Substitutions in a nanobody designed against a Pseudomonas Hpt domain-containing protein

The target was an Hpt domain-containing protein from Pseudomonas, represented by this sequence: MAGDIDLTSLEQLSRGDTASLQSLLQDLAASNEQDMARLMQLFTQHDVTGLADLAHRVKGGARIIKAQRLIQACEALESACAGLNSAVLTEAVDGLQQAMEQLEQQLAVNLI

The starting nanobody, numbered sequentially along the chain, was: EVQLVESGGGLVQAGGSLRLSCAASGSIDIILLSRWYRQAPGKQRELVASIFPSGSTLYVDSVKGRFTISRDNAENTLYLQMNSLKPEDTAVYYCWDLIVGPDTGRYWGQGTQVTVSS

Structure prediction before any mutation:
Amino acid sequence: MAGDIDLTSLEQLSRGDTASLQSLLQDLAASNEQDMARLMQLFTQHDVTGLADLAHRVKGGARIIKAQRLIQACEALESACAGLNSAVLTEAVDGLQQAMEQLEQQLAVNLI
Amino acid sequence: EVQLVESGGGLVQAGGSLRLSCAASGSIDIILLSRWYRQAPGKQRELVASIFPSGSTLYVDSVKGRFTISRDNAENTLYLQMNSLKPEDTAVYYCWDLIVGPDTGRYWGQGTQVTVSS
Repeated sequence: MAGDIDLTSLEQLSRGDTASLQSLLQDLAASNEQDMARLMQLFTQHDVTGLADLAHRVKGGARIIKAQRLIQACEALESACAGLNSAVLTEAVDGLQQAMEQLEQQLAVNLI
Repeated sequence: EVQLVESGGGLVQAGGSLRLSCAASGSIDIILLSRWYRQAPGKQRELVASIFPSGSTLYVDSVKGRFTISRDNAENTLYLQMNSLKPEDTAVYYCWDLIVGPDTGRYWGQGTQVTVSS
């Protein structure tokens, strides 16, 4: 199964330079790792406002790299945070964690 | 303070096996992502294997089928089972963890030497 991001889009952002692409991939992986950790901190704390803020910020970055599964998971979490159903919230957090894992796997395969 | 300590390295003949361990100690709530890296003399550090919260694993092509990453969450210990070792596997092996706790972040071990002789 192909990964969530389009490597062509990343190559355009790096202007085709291999060293710049590697640096961009490293930065994306570091950001994704920080976001994975932050998501679990906020969920453990039951910080619904923080979860919505994180989802909004992650979505912004996901749109730049055209990570559609990540975008959709962020939107689901934002929607769940606006509601008051704890089961829907838990499902949305799980979905975002899964999308972040998939992105991390794709980034790791493309890093040396 | 979180610390990662590798063990299990040593000298082994080609075709042999080694099992590396990485014990995480300190104030840890969750270990989210774990990896093994290695660095051969004169070369850049390279990813060897990853294990995710889901249990999914990822291996670099050169070790697929020979190496197995696993984690014991109850003991906060990461393992690398290395079979069919080759001289090309000679390196210092480092563990790496993404940890959630009072000091959330990424942590590195100090490394353990693996030497594979012909």

All structures and binding effects described here were inferred by computation, not observed in experiments.

Design 1 combined p.Ser54Val, p.Trp96Ser and p.Thr104Ser. In the starting nanobody, Ser54 hydrogen-bonded to target Glu101, Trp96 lay against target Glu33, and Thr104 touched and hydrogen-bonded to target Gln41. Predicted binding was greatly reduced. No reliable binding geometry emerged, and the loss could not be assigned to any one substitution.

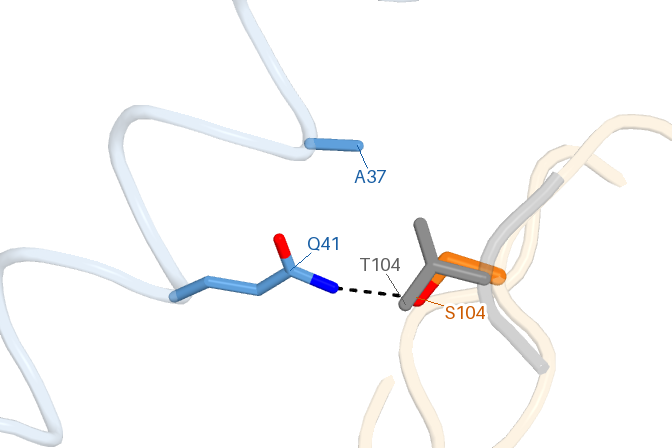
The p.Thr104Ser substitution, with the old side chain in gray, the new one in orange, and target Ala37 and Gln41 in blue. Here and below, any dashes link polar atoms that lie close in one sampled model; only those that persist from model to model count as bonds in the text.

Design 2 introduced p.Arg106His in CDR3, where the arginine formed a salt bridge with target Glu33. Predicted binding was greatly improved, and this design became the parent for subsequent substitutions. His106 had no stable target contact, but binder Pro53 now touched target Met36, and binder Val100 reached target Met40. Removing the long arginine may have let the loops settle against these methionines.

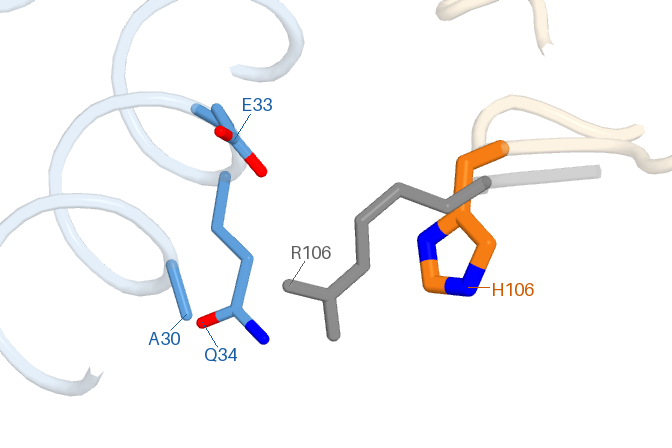
The p.Arg106His substitution beside target Ala30, Glu33 and Gln34.

Design 3 carried p.Leu32Phe in CDR1, where the leucine rested against target Met36, Ala37 and Met40. The substitution sharply reduced predicted binding, and the nanobody could not be placed with confidence. This hydrophobic patch probably had too little room for a rigid aromatic ring.

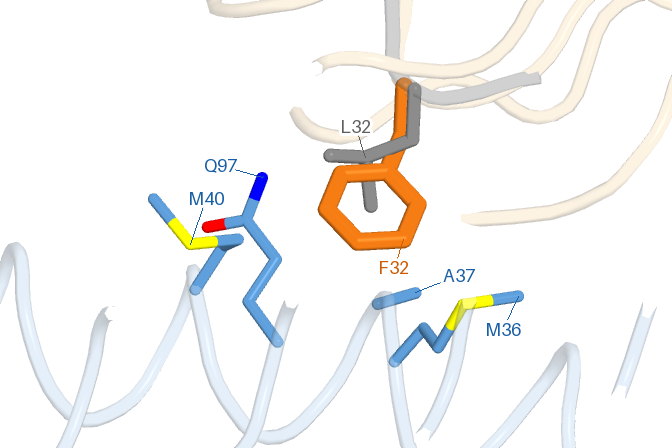
The p.Leu32Phe substitution with target Met36, Ala37, Met40 and Gln97.

Design 4 made p.Tyr59Val in CDR2, at a residue with no consistent target contact. Predicted binding was strongly reduced, and the bound geometry was uncertain. Interface contacts did not explain this, although the tyrosine may have supported the nanobody's own fold.

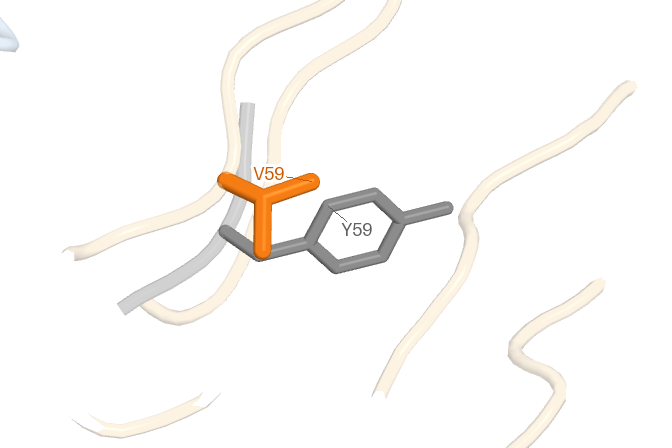
The p.Tyr59Val substitution, with no target residue near enough to be drawn.

Design 5 introduced p.Arg35Lys in CDR1, where the arginine formed salt bridges with target Glu33 and Glu104. Predicted binding was improved, making this the new parent. Lysine kept the same bridges, so the contacts offered no direct explanation; its smaller charged group perhaps fitted better between the glutamates.

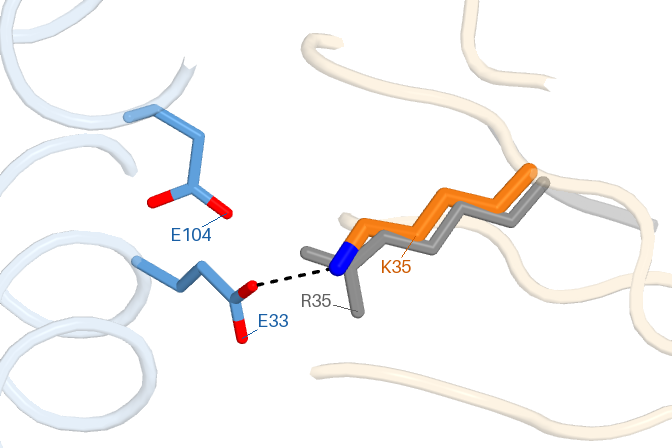
The p.Arg35Lys substitution with target Glu33 and Glu104.

In design 6, p.Leu98Arg replaced a CDR3 leucine that lay against target Glu33 and Ala37. A large reduction in predicted binding followed, with no dependable model of the complex. Despite the nearby glutamate, a long, charged side chain was probably hard to accommodate in the leucine's space.

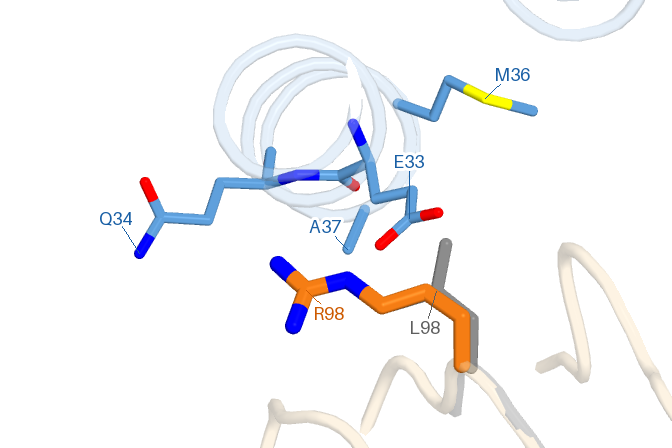
The p.Leu98Arg substitution overlaid on the parent complex, with target Glu33, Gln34, Met36 and Ala37.

Design 7 combined p.Pro53Tyr, p.Leu58Glu and p.Thr104Tyr. In the parent, Pro53 touched target Met36 and Glu101, Leu58 touched target Ala108, and Thr104 sat against target Ala37 and Gln41, hydrogen-bonding to the latter. Predicted binding was greatly reduced, and no clear binding mode remained. The charge at binder position 58 or the bulk at 104 could have contributed, but their effects were not separated.

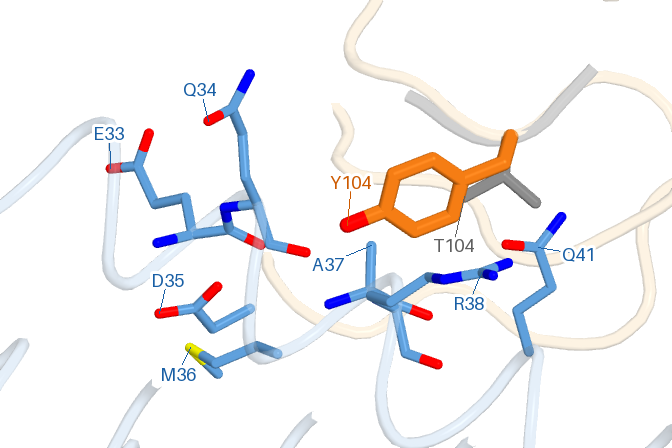
The p.Thr104Tyr substitution overlaid on the parent complex, near target Gln34, Ala37, Arg38 and Gln41.

Design 8 combined p.Leu33Val, p.Phe52Tyr and p.Pro53Arg. Binder Leu33 had contacted target Glu104, Phe52 had covered target Glu101, Glu104 and Gln105, and Pro53 had touched target Met36 and Glu101. Together the substitutions improved predicted binding, and all three passed into the new parent.

Val33 now touched target Met36, Tyr52 kept the ring's contacts and added a hydrogen bond to target Glu104, and Arg53 hydrogen-bonded to target Gln97 while making a backbone hydrogen bond with Glu101. Elsewhere in the binder, Leu32 gained contact with target Met36, Leu58 shifted from target Ala108 to Val109, and His106 hydrogen-bonded to target Glu33. Binder Lys35 lost its bridge to Glu33, and Leu98 lost contact with target Ala37. The added hydrogen bonds plausibly outweighed these losses, although no single substitution could be credited.

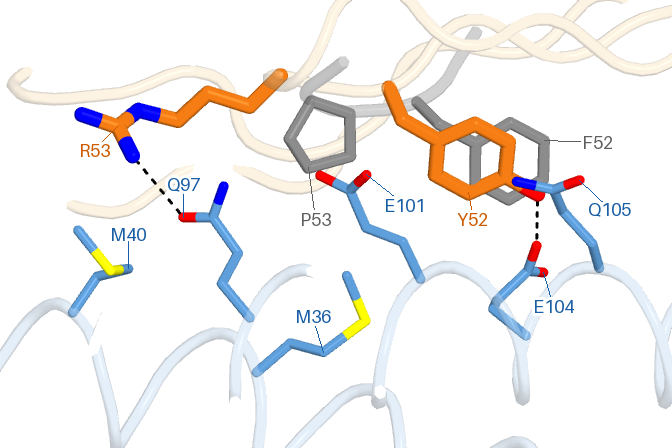
The p.Phe52Tyr and p.Pro53Arg substitutions with target Met36, Met40, Gln97, Glu101, Glu104 and Gln105.

Design 9 carried p.Arg53Ile, p.Leu58Trp and p.Leu98Arg. The parent's Arg53 bonded to target Gln97 and Glu101, its Leu58 touched target Gln105 and Val109, and its Leu98 touched target Glu33. Predicted binding was severely reduced, leaving the new contacts unresolved. Given design 6, p.Leu98Arg alone may have been enough to cause this.

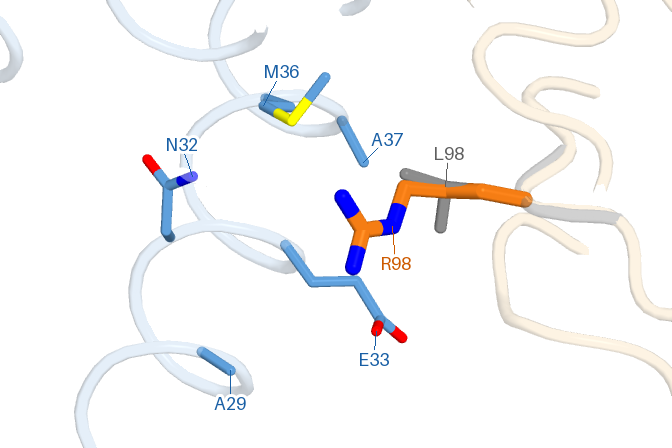
The p.Leu98Arg substitution overlaid on the parent complex, with target Ala29, Asn32, Glu33, Met36 and Ala37.

Design 10 made p.Leu58Glu alone, replacing the CDR2 leucine that met target Gln105 and Val109. This greatly reduced predicted binding. Glu58 touched only Gln105, binder Tyr52 lost its hydrogen bond to target Glu104, and binder Thr104 parted from target Gln41, although Lys35 and Leu98 regained target Glu33 and Ala37, respectively. A carboxylate was probably a poor match for a nonpolar valine on an already acidic helix.

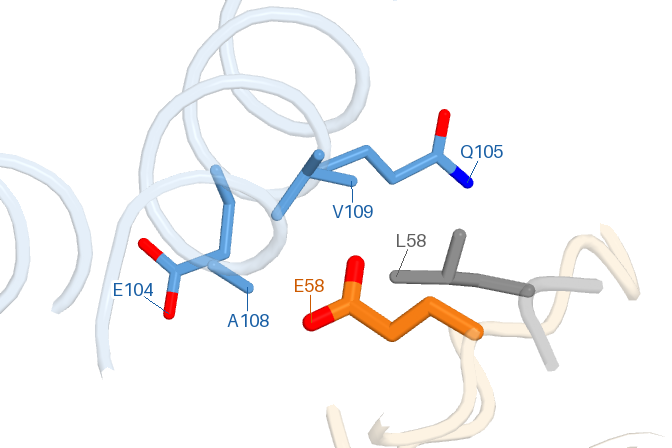
The p.Leu58Glu substitution with target Glu104, Gln105, Ala108 and Val109.

Design 11 combined p.Tyr52Asn, p.Arg53His and p.Ser56Thr in CDR2. Tyr52 had lain across target Glu101, Glu104 and Gln105, Arg53 had bonded to target Gln97 and Glu101, and Ser56 had only grazed target Glu101 and Gln105. Predicted binding was much reduced, and the complex could not be modelled reliably. Loss of the aromatic ring was a plausible cause, but was not tested alone.

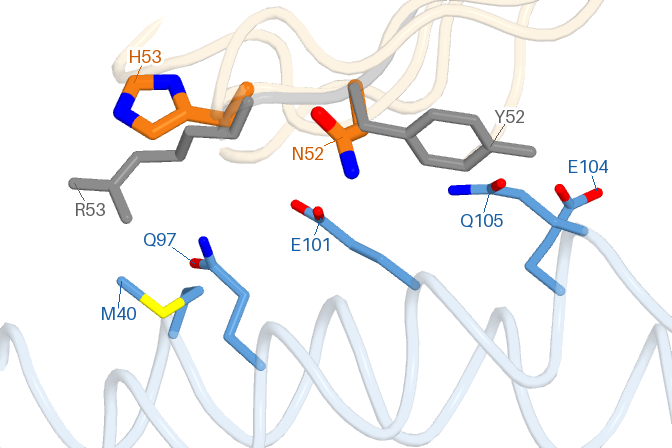
The p.Tyr52Asn and p.Arg53His substitutions overlaid on the parent complex, with target Met40, Gln97, Glu101, Glu104 and Gln105.

In design 12, p.His106Phe replaced the histidine that touched and hydrogen-bonded to target Glu33. The result was a large reduction in predicted binding. Phe106 made no lasting target contact and binder Leu58 lost target Val109, although binder Lys35 again bridged to Glu33. With design 2, this suggested that the site suited a compact polar ring better than a nonpolar ring or a long cation.

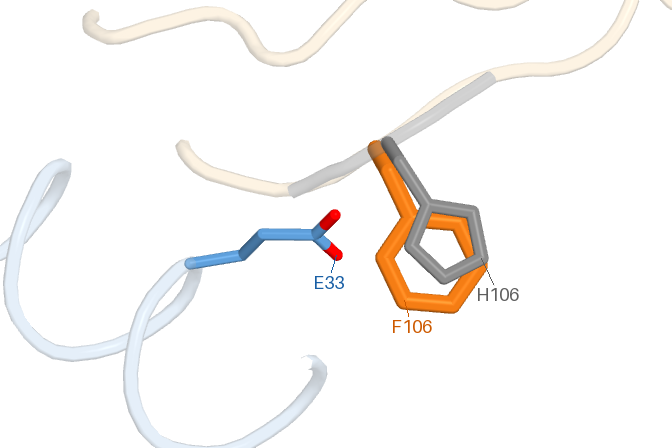
The p.His106Phe substitution beside target Glu33.

Design 13 introduced p.Val100His in CDR3, where the valine sat against target Ala37 and Gln41. Predicted binding was reduced. His100 touched target Met40 and Gln41 and hydrogen-bonded to Thr44, but binder Leu32 lost target Met36 and binder His106 lost its hydrogen bond to target Glu33. The larger side chain may have won its new bond by displacing other parts of the interface.

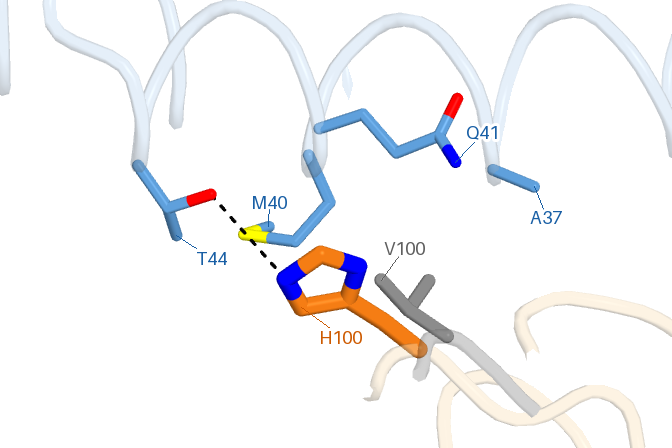
The p.Val100His substitution with target Ala37, Met40, Gln41 and Thr44.

Design 14 made p.Arg53Tyr, where the arginine had a hydrogen bond to target Gln97 and a backbone hydrogen bond with target Glu101. Predicted binding was essentially unchanged, and the parent was retained. Tyr53 kept the backbone bond and leaned on target Met40, while binder Ser56 gained a hydrogen bond to target Gln105. These gains apparently offset the lost bond to Gln97.

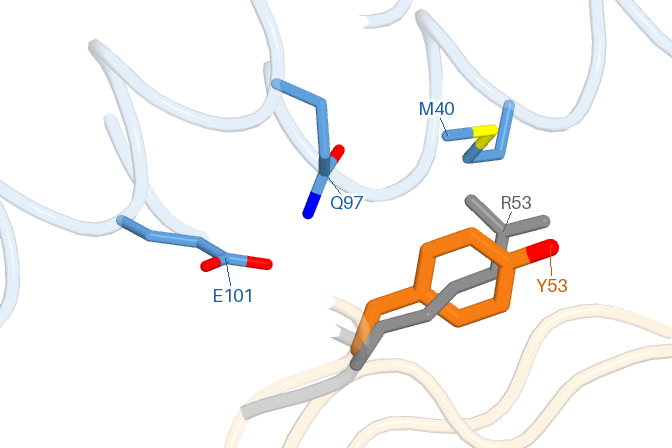
The p.Arg53Tyr substitution with target Met40, Gln97 and Glu101.

Design 15 replaced the same arginine, the partner of target Gln97 and Glu101, through p.Arg53Thr. This reduced predicted binding. Thr53 hydrogen-bonded to both residues, but binder Ser54 lost its backbone bond with Glu101 and binder Val100 lost contact with target Gln41. Unlike arginine or tyrosine, the short, branched threonine may have altered how the loop sat.

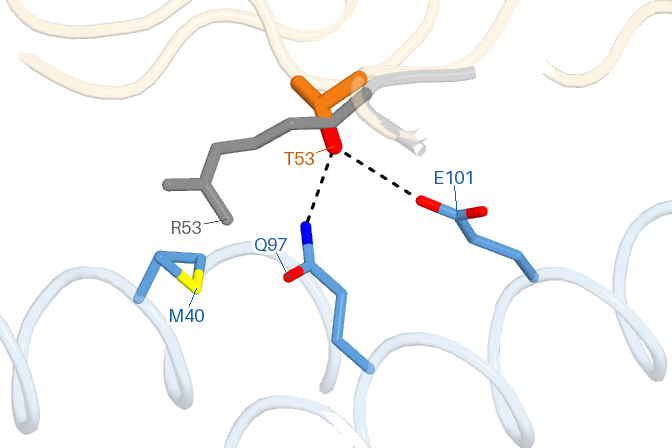
The p.Arg53Thr substitution with target Met40, Gln97 and Glu101.

Design 16 combined p.Ile30Leu, p.Ser54Leu and p.Leu58Val. In the parent, Ile30 touched target Met40, Ser54 made side-chain and backbone hydrogen bonds with target Glu101, and Leu58 met target Gln105 and Val109. Predicted binding was reduced. Leu30 still touched Met40, and Leu54 lay against target Gln97, Gln98 and Glu101, keeping only the backbone bond. Val58 fell short of Val109, and binder Arg53 lost its backbone bond with Glu101. Any of these losses could have contributed.

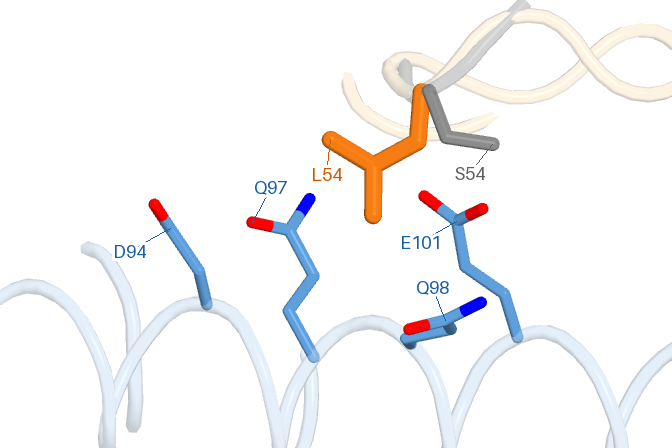
The p.Ser54Leu substitution with target Asp94, Gln97, Gln98 and Glu101.

Design 8 was the best overall, with a confidently modelled interface and predicted binding greatly improved over the start. It carried p.Leu33Val, p.Arg35Lys, p.Phe52Tyr, p.Pro53Arg and p.Arg106His.

Its sequence was: EVQLVESGGGLVQAGGSLRLSCAASGSIDIILVSKWYRQAPGKQRELVASIYRSGSTLYVDSVKGRFTISRDNAENTLYLQMNSLKPEDTAVYYCWDLIVGPDTGHYWGQGTQVTVSS

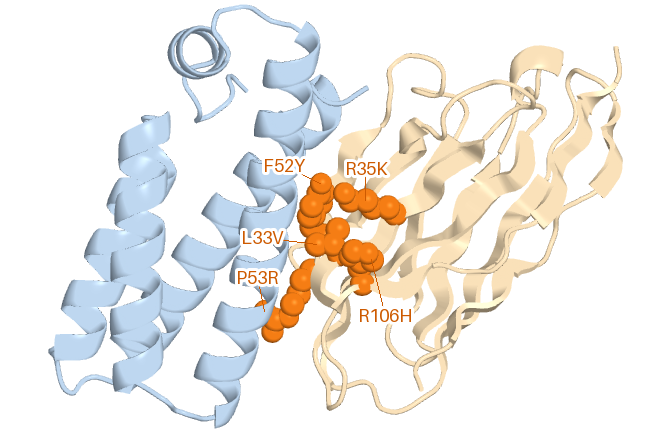
The whole final complex, with the target in pale blue, the binder in pale orange, and side chains that differ from the start as orange spheres.

Overall, the predictions favored aliphatic side chains at binder positions 30, 32, 33 and 100 over the target's Met36, Ala37 and Met40 patch, and a leucine at 58 reaching target Val109. Along target Gln97 to Gln105, the favored binder offered Lys35 for a salt bridge, an aromatic ring at 52, arginine or tyrosine at 53, and Ser54 for hydrogen bonds to target Glu101. In CDR3, Trp96, Leu98 and the compact, polar His106 gathered around target Glu33, while Thr104 bonded to target Gln41. Preferences at binder positions 30, 33, 52, 54, 96 and 104 were less certain, because these changed only in combination. The predictions argued against bulkier rings at 32 or 100, glutamate at 58, arginine at 98, threonine at 53, arginine or phenylalanine at 106, and valine in place of binder Tyr59, even though that residue made no consistent contact with the target.